Q: The target is an ANTAR domain-containing protein from Streptomyces: MSAELERLRAENRQLHEAVTSHAVVDQAIGVLVALGRISPTDGFAVLRQVSQHTNIKLSALAECILQHGRGADLPGPVQTELLTALKERFVPTGLFDKSGDAAAWIR

The starting binder is a nanobody, numbered sequentially along its chain: QVQLQESGGGLEQPGGSLRLSCATSGVPVGLLVVGWYRQAPGKQRELVATFYLLGLKDYADFVEGRFTISRDNAKNTVYLQMNGLRPEDTAVYYCHAILNDILTGRKYQYWGQGTQVTVSS

Predicted starting complex, target first:
């Protein structure tokens, strides 16, 4: 078998893996937009933040989000970091130490 | 138009229980971030618990596992189950909701009228 054929097969496998990985991440962003009520740009930022803080690869985190959208539980570390990321985007940081100020600000 | 109506407040003894309800209308409750705030006489309003989107929940430290926030999508209602009540839990409890318009980026806030919780020693 020619070296050219093996190179093309390897490249084809790498391209298919890249397409599949991007699709899973895009699907997870869709879940965050639809169920998390955030923009697509913020959806990717949330995934990246959670991935960085948990050290879970972005595609594996995306699978967790998809399974959660289907009713599965989130792993504890993912749940913790996802909650942190959502709190930053919906209510001001320090909500509990600024409860009176947060109420006035929201008005 | 989103509206919030609290109910379930009342007088209770220490160690007792109450369940507060926040009935929502105007939008499916699953699209809202719904929280409970409380305000005791002479004190600032403080956050008690929040039901975030994706089913994620958060509690103030003073709750100490005594309260549980939950959501019933079919009834379009958020609940605060309050167990192990203490005199310091005496306050007006307000339902609060945030709707994020993801197309415009604008956030809209809504408050209920409040429901009184009194825990007598």
């Amino acid at each position: 078998m020619s070296a050219e054929l093996e190179r093309l097969r390897a490249e084809n496998r790498q391209l298919h893996e890249a397409v599949t990985s991007h699709a899973v991440v895009d699907q997870a962003i869709g879940v965050l937009v639809a169920l998390g009520r955030i923009s697509p740009t913020d959806g990717f930022a949330v995934l990246r933040q959670v991935s960085q803080h948990t050290n879970i690869k972005l595609s594996a985190l995306a699978e967790c989000i998809l399974q959660h959208g289907r009713g599965a539980d989130l792993p504890g570390p993912v749940q913790t970091e996802l909650l942190t990321a959502l709190k930053e985007r919906f209510v001001p940081t320090g909500l509990f130490d600024k409860s009176g100020d947060a109420a006035a600000w929201i008005r | 138009q989103v509206q919030l109506q609290e109910s379930g407040g009342g007088l209770e003894q220490p160690g007792g229980s109450l369940r507060l309800s926040c009935a929502t209308s105007g939008v499916p409750v699953g699209l809202l971030v719904v929280g409970w705030y409380r305000q005791a006489p002479g004190k600032q309003r403080e956050l008690v618990a929040t039901f975030y989107l994706l089913g994620l929940k958060d509690y103030a430290d003073f709750v100490e596992g005594r309260f549980t926030i939950s959501r019933d999508n079919a009834k379009n209602t958020v609940y605060l189950q309050m167990n192990g009540l203490r005199p310091e839990d005496t306050a007006v409890y307000y339902c609060h909701a945030i709707l994020n318009d993801i197309l415009t980026g604008r956030k809209y806030q809504y408050w209920g009228q409040g429901t009184q919780v009194t825990v007598s020693s």

All structures and outcomes here are predictions, with no binder made or measured.

How does the candidate with L99F and I102T fare?

A: It ranks higher and becomes the parent sequence. In CDR3, Thr102 rests against target Arg37 and Ile38 as isoleucine does, while residue 99 still only grazes Arg37. The binder shifts, bringing its His96 against target Pro92 and letting its Gln109 hydrogen-bond to the target Thr93 backbone. These additions may explain the gain, though neither substitution can be credited alone.

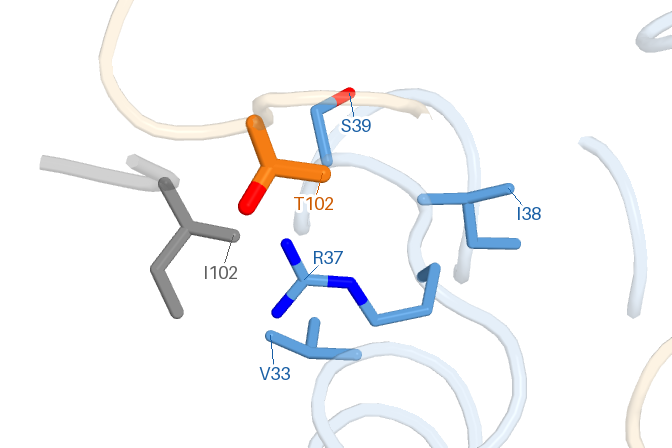
I102T is shown with the old side chain gray, the new one orange, and target Val33, Arg37, Ile38 and Ser39 blue. Dashes in these pictures mark polar contacts in a single prediction; the discussion ignores those that don't recur across predictions.

Q: What about L54M and L56Y in CDR2?

A: The pair is computed to be strongly unfavorable. Binder Leu54 and Leu56 cover a largely hydrophobic patch including target Leu35, Leu82 and Leu83. With methionine and tyrosine, the binder cannot be placed reliably, so no new contacts explain the drop.

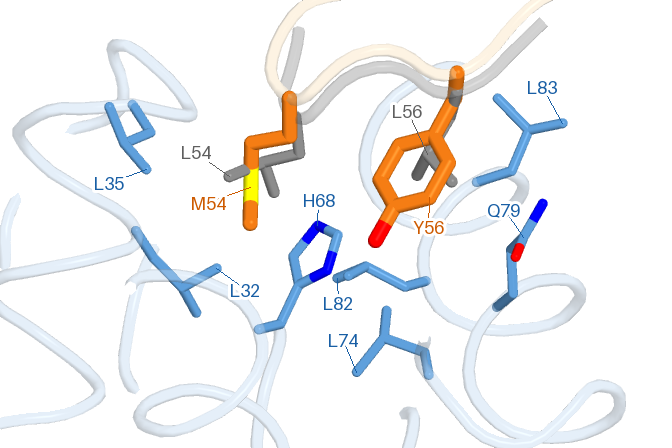
L54M and L56Y appear with target Leu35, His68, Leu82 and Leu83.

Q: And L53P with L54F?

A: This candidate ranks higher, and both substitutions carry forward. Pro53 keeps target Gly36 and Arg37 while trading Phe90 for Leu86. Phe54 loses leucine's backbone hydrogen bond to target His68, but lies against that residue and Leu32 as well as Leu35, Gly36 and Leu82. The larger ring plausibly fills this nonpolar site better, and proline may stiffen the loop.

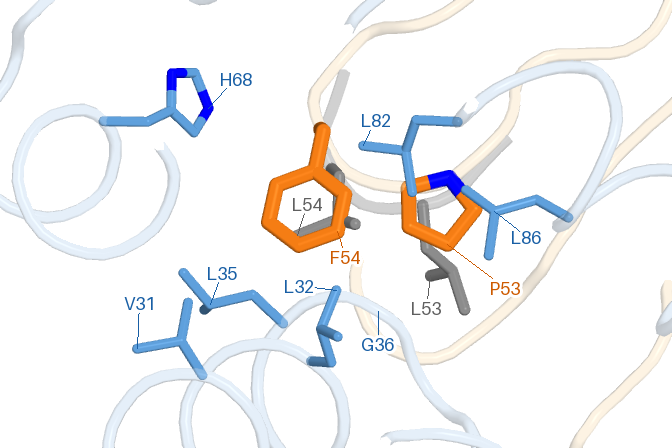
L53P and L54F are shown with target Leu32, Leu35, His68 and Leu86.

Q: What do L56I and K107I do?

A: They rank far lower. Ile56 keeps leucine's partners, target Gln79, Leu82 and Leu83. In CDR3, Lys107 hydrogen-bonds to the backbones of target Arg89 and Trp105, whereas Ile107 merely brushes Arg89, and the binder moves. Losing those bonds probably contributes.

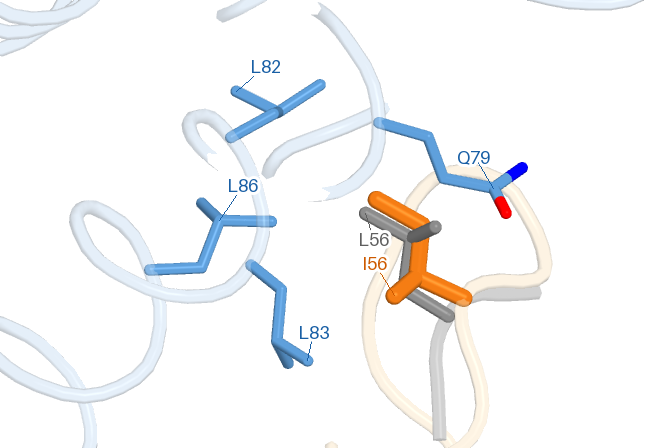
L56I appears with target Gln79, Leu82, Leu83 and Leu86.

Q: How about V33N and F99E?

A: The result is computed to be highly unfavorable, with no dependable binding arrangement. Binder Val33, in CDR1, normally meets target Phe90, a ring that polar asparagine may suit poorly. Binder Phe99 hardly reaches the target, so any harm from glutamate could be indirect.

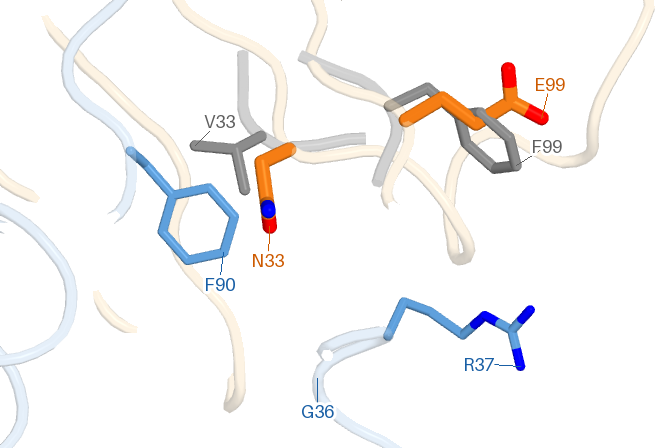
V33N and F99E are drawn with target Gly36, Arg37 and Phe90.

Q: What happens with Y52L and F54L?

A: The candidate ranks far below the parent sequence. In CDR2, Tyr52 spans target Leu83, Leu86, Lys87 and Phe90, but leucine reaches only Leu83. Leu54 regains the hydrogen bond to target His68 while covering less surface. Both aromatic rings seem to offer a breadth that leucine lacks.

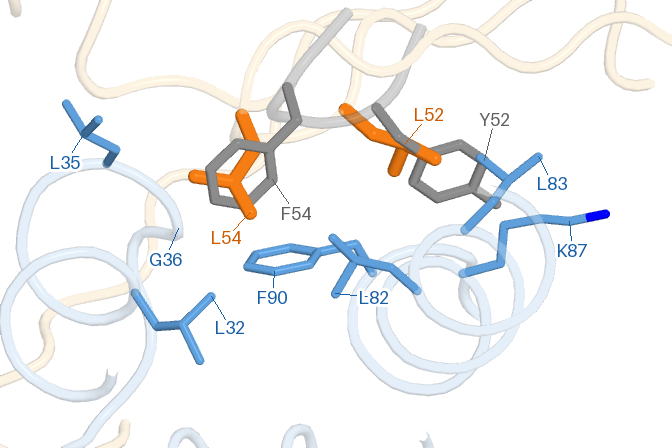
Y52L and F54L appear with target Leu35, Leu83, Lys87 and Phe90.

Q: And G30F with L56I?

A: This pair also ranks much lower. Residue 30 in CDR1 only skims target Arg37 either way, and Ile56 keeps the same neighbors, although binder Pro53 loses Arg37. The contacts do not explain so large a drop.

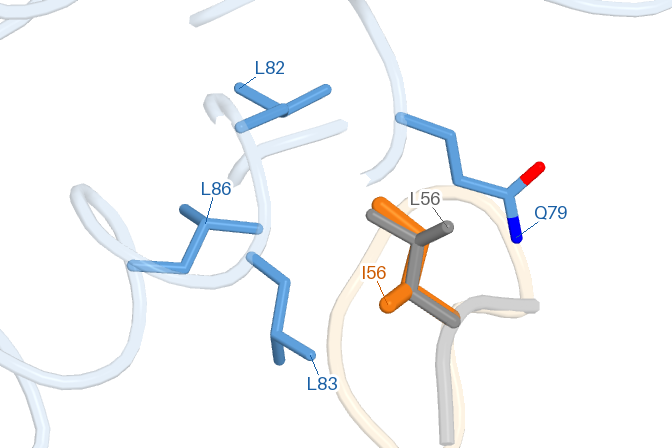
L56I is shown beside target Gln79, Leu82, Leu83 and Leu86.

Q: What of Y52L with T102I?

A: Together they are computed to be strongly unfavorable. Leu52 retains only target Phe90 from tyrosine's broad footprint, and Ile102 loses threonine's contact with target Val33. Either loss could matter.

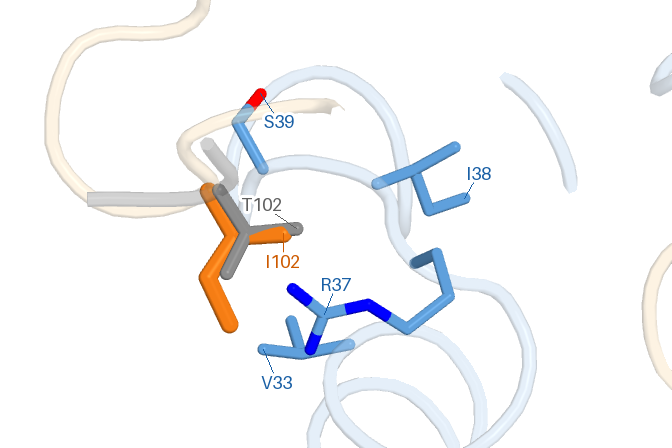
T102I appears with target Val33, Arg37, Ile38 and Ser39.

Q: Where do L56T and Y110I land?

A: They rank far lower. The smaller, more polar Thr56 loses target Leu82, and Ile110 in CDR3 gives up tyrosine's contact with target Ala102. Reduced nonpolar contact at either site could be responsible.

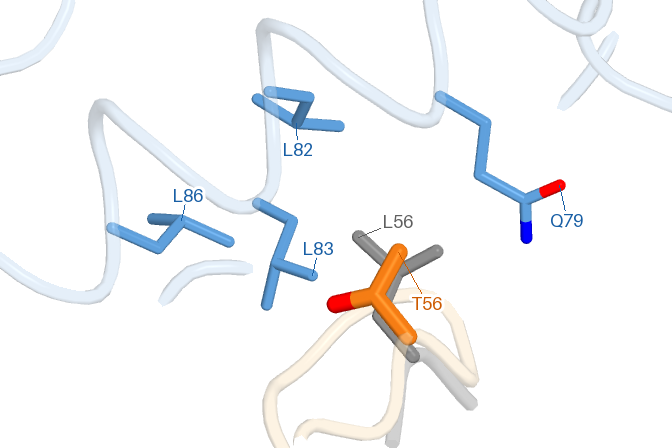
L56T is drawn with target Gln79, Leu82, Leu83 and Leu86.

Q: How do I98Y and N100W fare in CDR3?

A: The candidate ranks lower. Tyr98 keeps target Phe90 but loses Trp105. Trp100 spreads onto target Val33, Ile38, Ser39 and Pro40, yet forfeits asparagine's hydrogen bond to the Arg37 backbone, while binder Thr102 loses Arg37 and Ile38. The added bulk may displace useful contacts.

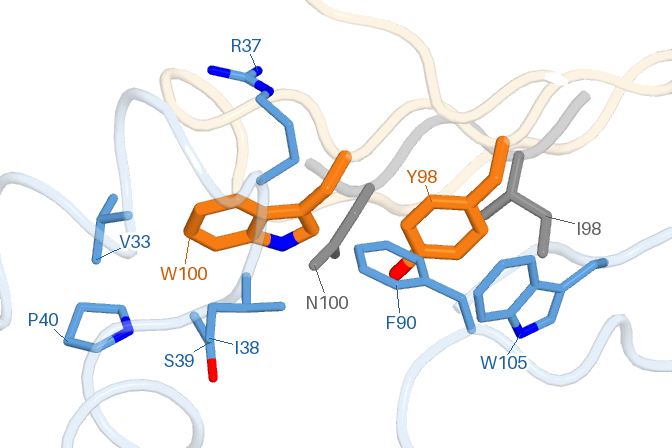
I98Y and N100W appear with target Arg37, Ile38, Phe90 and Trp105.

Q: And Y52L with K107R?

A: This combination is computed to be highly unfavorable. Leu52 again holds only target Phe90. Arg107 preserves lysine's charge and its bond to target Arg89, but loses the backbone pairing with Trp105. Every candidate with Leu52 falls sharply, suggesting that the ring matters, though none isolates it.

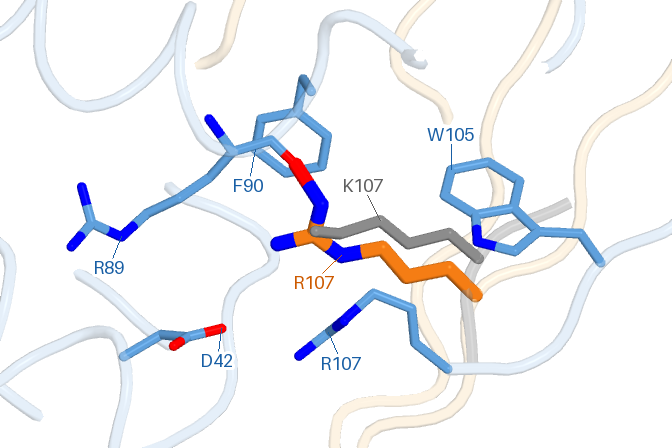
K107R is shown with target Arg89, Phe90 and Trp105.

Q: What comes of R106H and Y108P?

A: They rank much lower. In CDR3, Arg106 lies against target Ile106 and Tyr108 against target Ala104, but neither replacement keeps a lasting contact. The binder shifts, and its Lys107 loses the backbone bond to target Trp105. Proline may distort this pairing with the target strand.

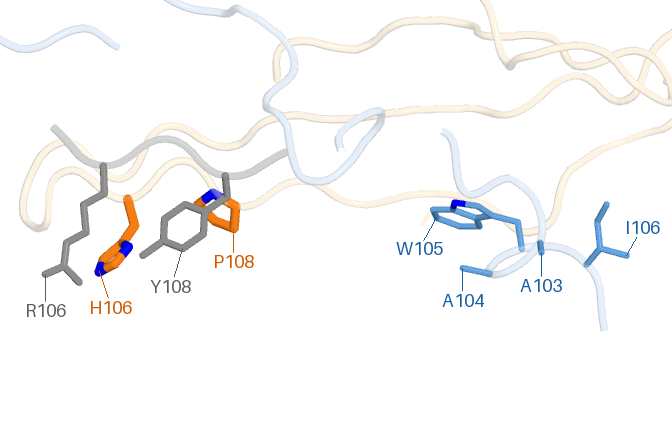
R106H and Y108P appear with target Ala104, Trp105 and Ile106.

Q: What does V33A do alone?

A: It is computed to be unfavorable. Ala33 still meets target Phe90, but the binder moves, and its Tyr52 and Pro53 both lose target Leu86. Valine's extra bulk may help hold CDR2 in position.

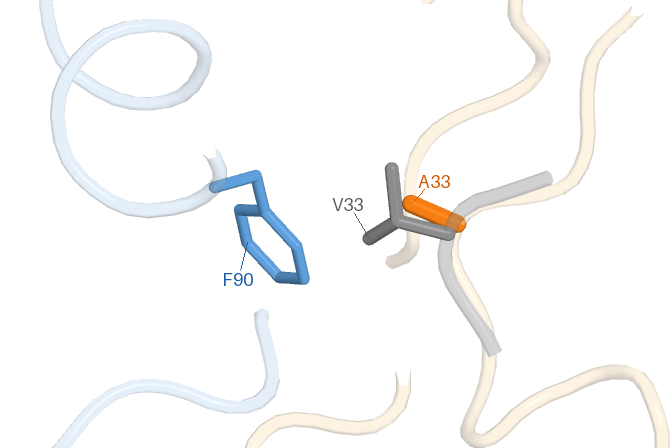
V33A is drawn beside target Phe90.

Q: And Y108R?

A: The ranking is essentially unchanged, and the parent sequence stays. Tyrosine leans on target Ala104, whereas arginine only grazes Ala103 and Ala104. That side-chain contact appears dispensable.

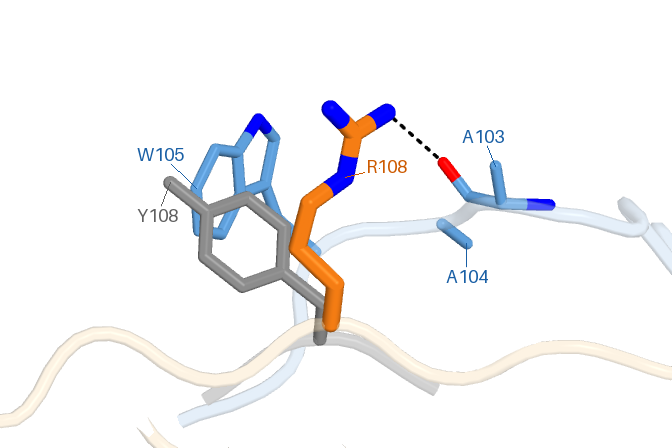
Y108R appears with target Ala103, Ala104 and Trp105.

Q: How about G105N in CDR3?

A: This substitution is computed to be favorable and joins the parent sequence. Glycine scarcely reaches the target, while asparagine rests on target Ser39 and hydrogen-bonds to Asp42. Its amide suits this polar patch, apparently outweighing some lost contact with target Arg37 and Pro92.

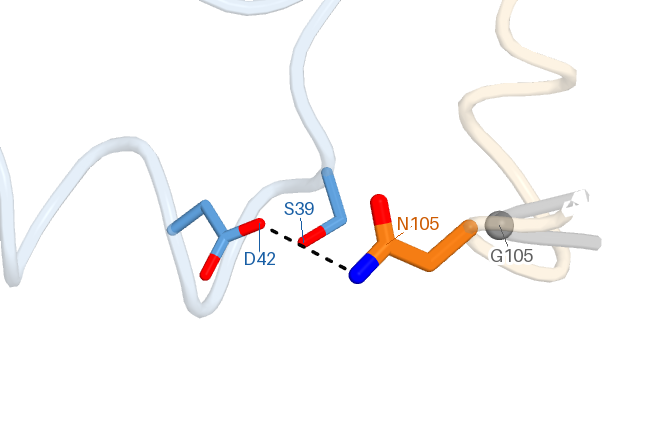
G105N is shown with target Ser39 and Asp42.

Q: What happens with T102F?

A: It ranks far lower. Phe102 keeps target Val33, Arg37 and Ile38 and adds Ser39, which binder Asn105 loses. The ring may crowd a site that compact threonine fits.

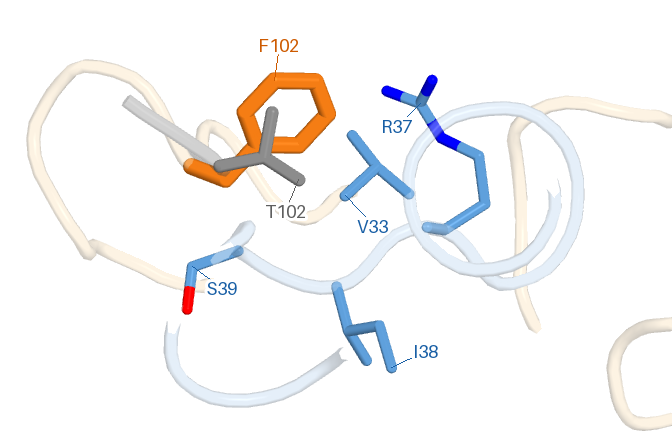
T102F appears with target Val33, Arg37, Ile38 and Ser39.

Q: And I98W with Q109Y?

A: The pair is computed to be strongly unfavorable. Trp98 extends from target Phe90 to Val91 and Pro92, and the binder shifts. Tyr109 meets target Leu95 but gives up glutamine's hydrogen bonds to Thr93 and contact with Trp105. Extra aromatic surface seems a poor exchange for those bonds.

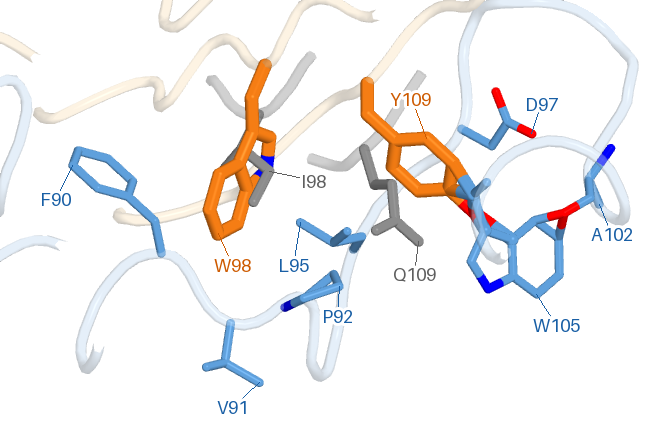
I98W and Q109Y are drawn with target Phe90, Pro92, Leu95 and Trp105.

Q: Which sequence ranks highest overall?

A: The one carrying L53P, L54F, L99F, I102T and G105N ranks far above the start, with a confidently predicted interface: QVQLQESGGGLEQPGGSLRLSCATSGVPVGLLVVGWYRQAPGKQRELVATFYPFGLKDYADFVEGRFTISRDNAKNTVYLQMNGLRPEDTAVYYCHAIFNDTLTNRKYQYWGQGTQVTVSS

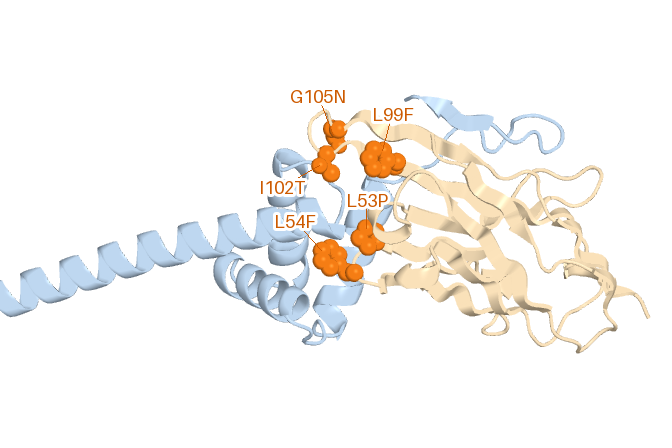
The final complex is shown with the target pale blue, the binder pale orange and the substituted side chains as orange spheres.

Q: What does this target want from a binder?

A: The predictions favor a hydrophobic CDR2 against the target's leucine-rich helices, with aromatic Tyr52 and Phe54 alongside Pro53 and Leu56, and binder Asp58 forming a salt bridge to target Lys87. Binder Val33 and Ile98 supply medium-sized nonpolar side chains for target Phe90.

In CDR3, they favor compact Thr102 and polar side chains that make hydrogen bonds: Asn100 to target Arg37, Asn105 to Asp42, Lys107 to Arg89 and Gln109 to Thr93. Binder position 108 tolerates arginine.

They disfavor alanine at 33 and phenylalanine at 102. Less certainly, because the substitutions come in pairs, they also disfavor replacing Tyr52 or Leu56, putting large rings at 98, 100 or 109, and placing proline at 108.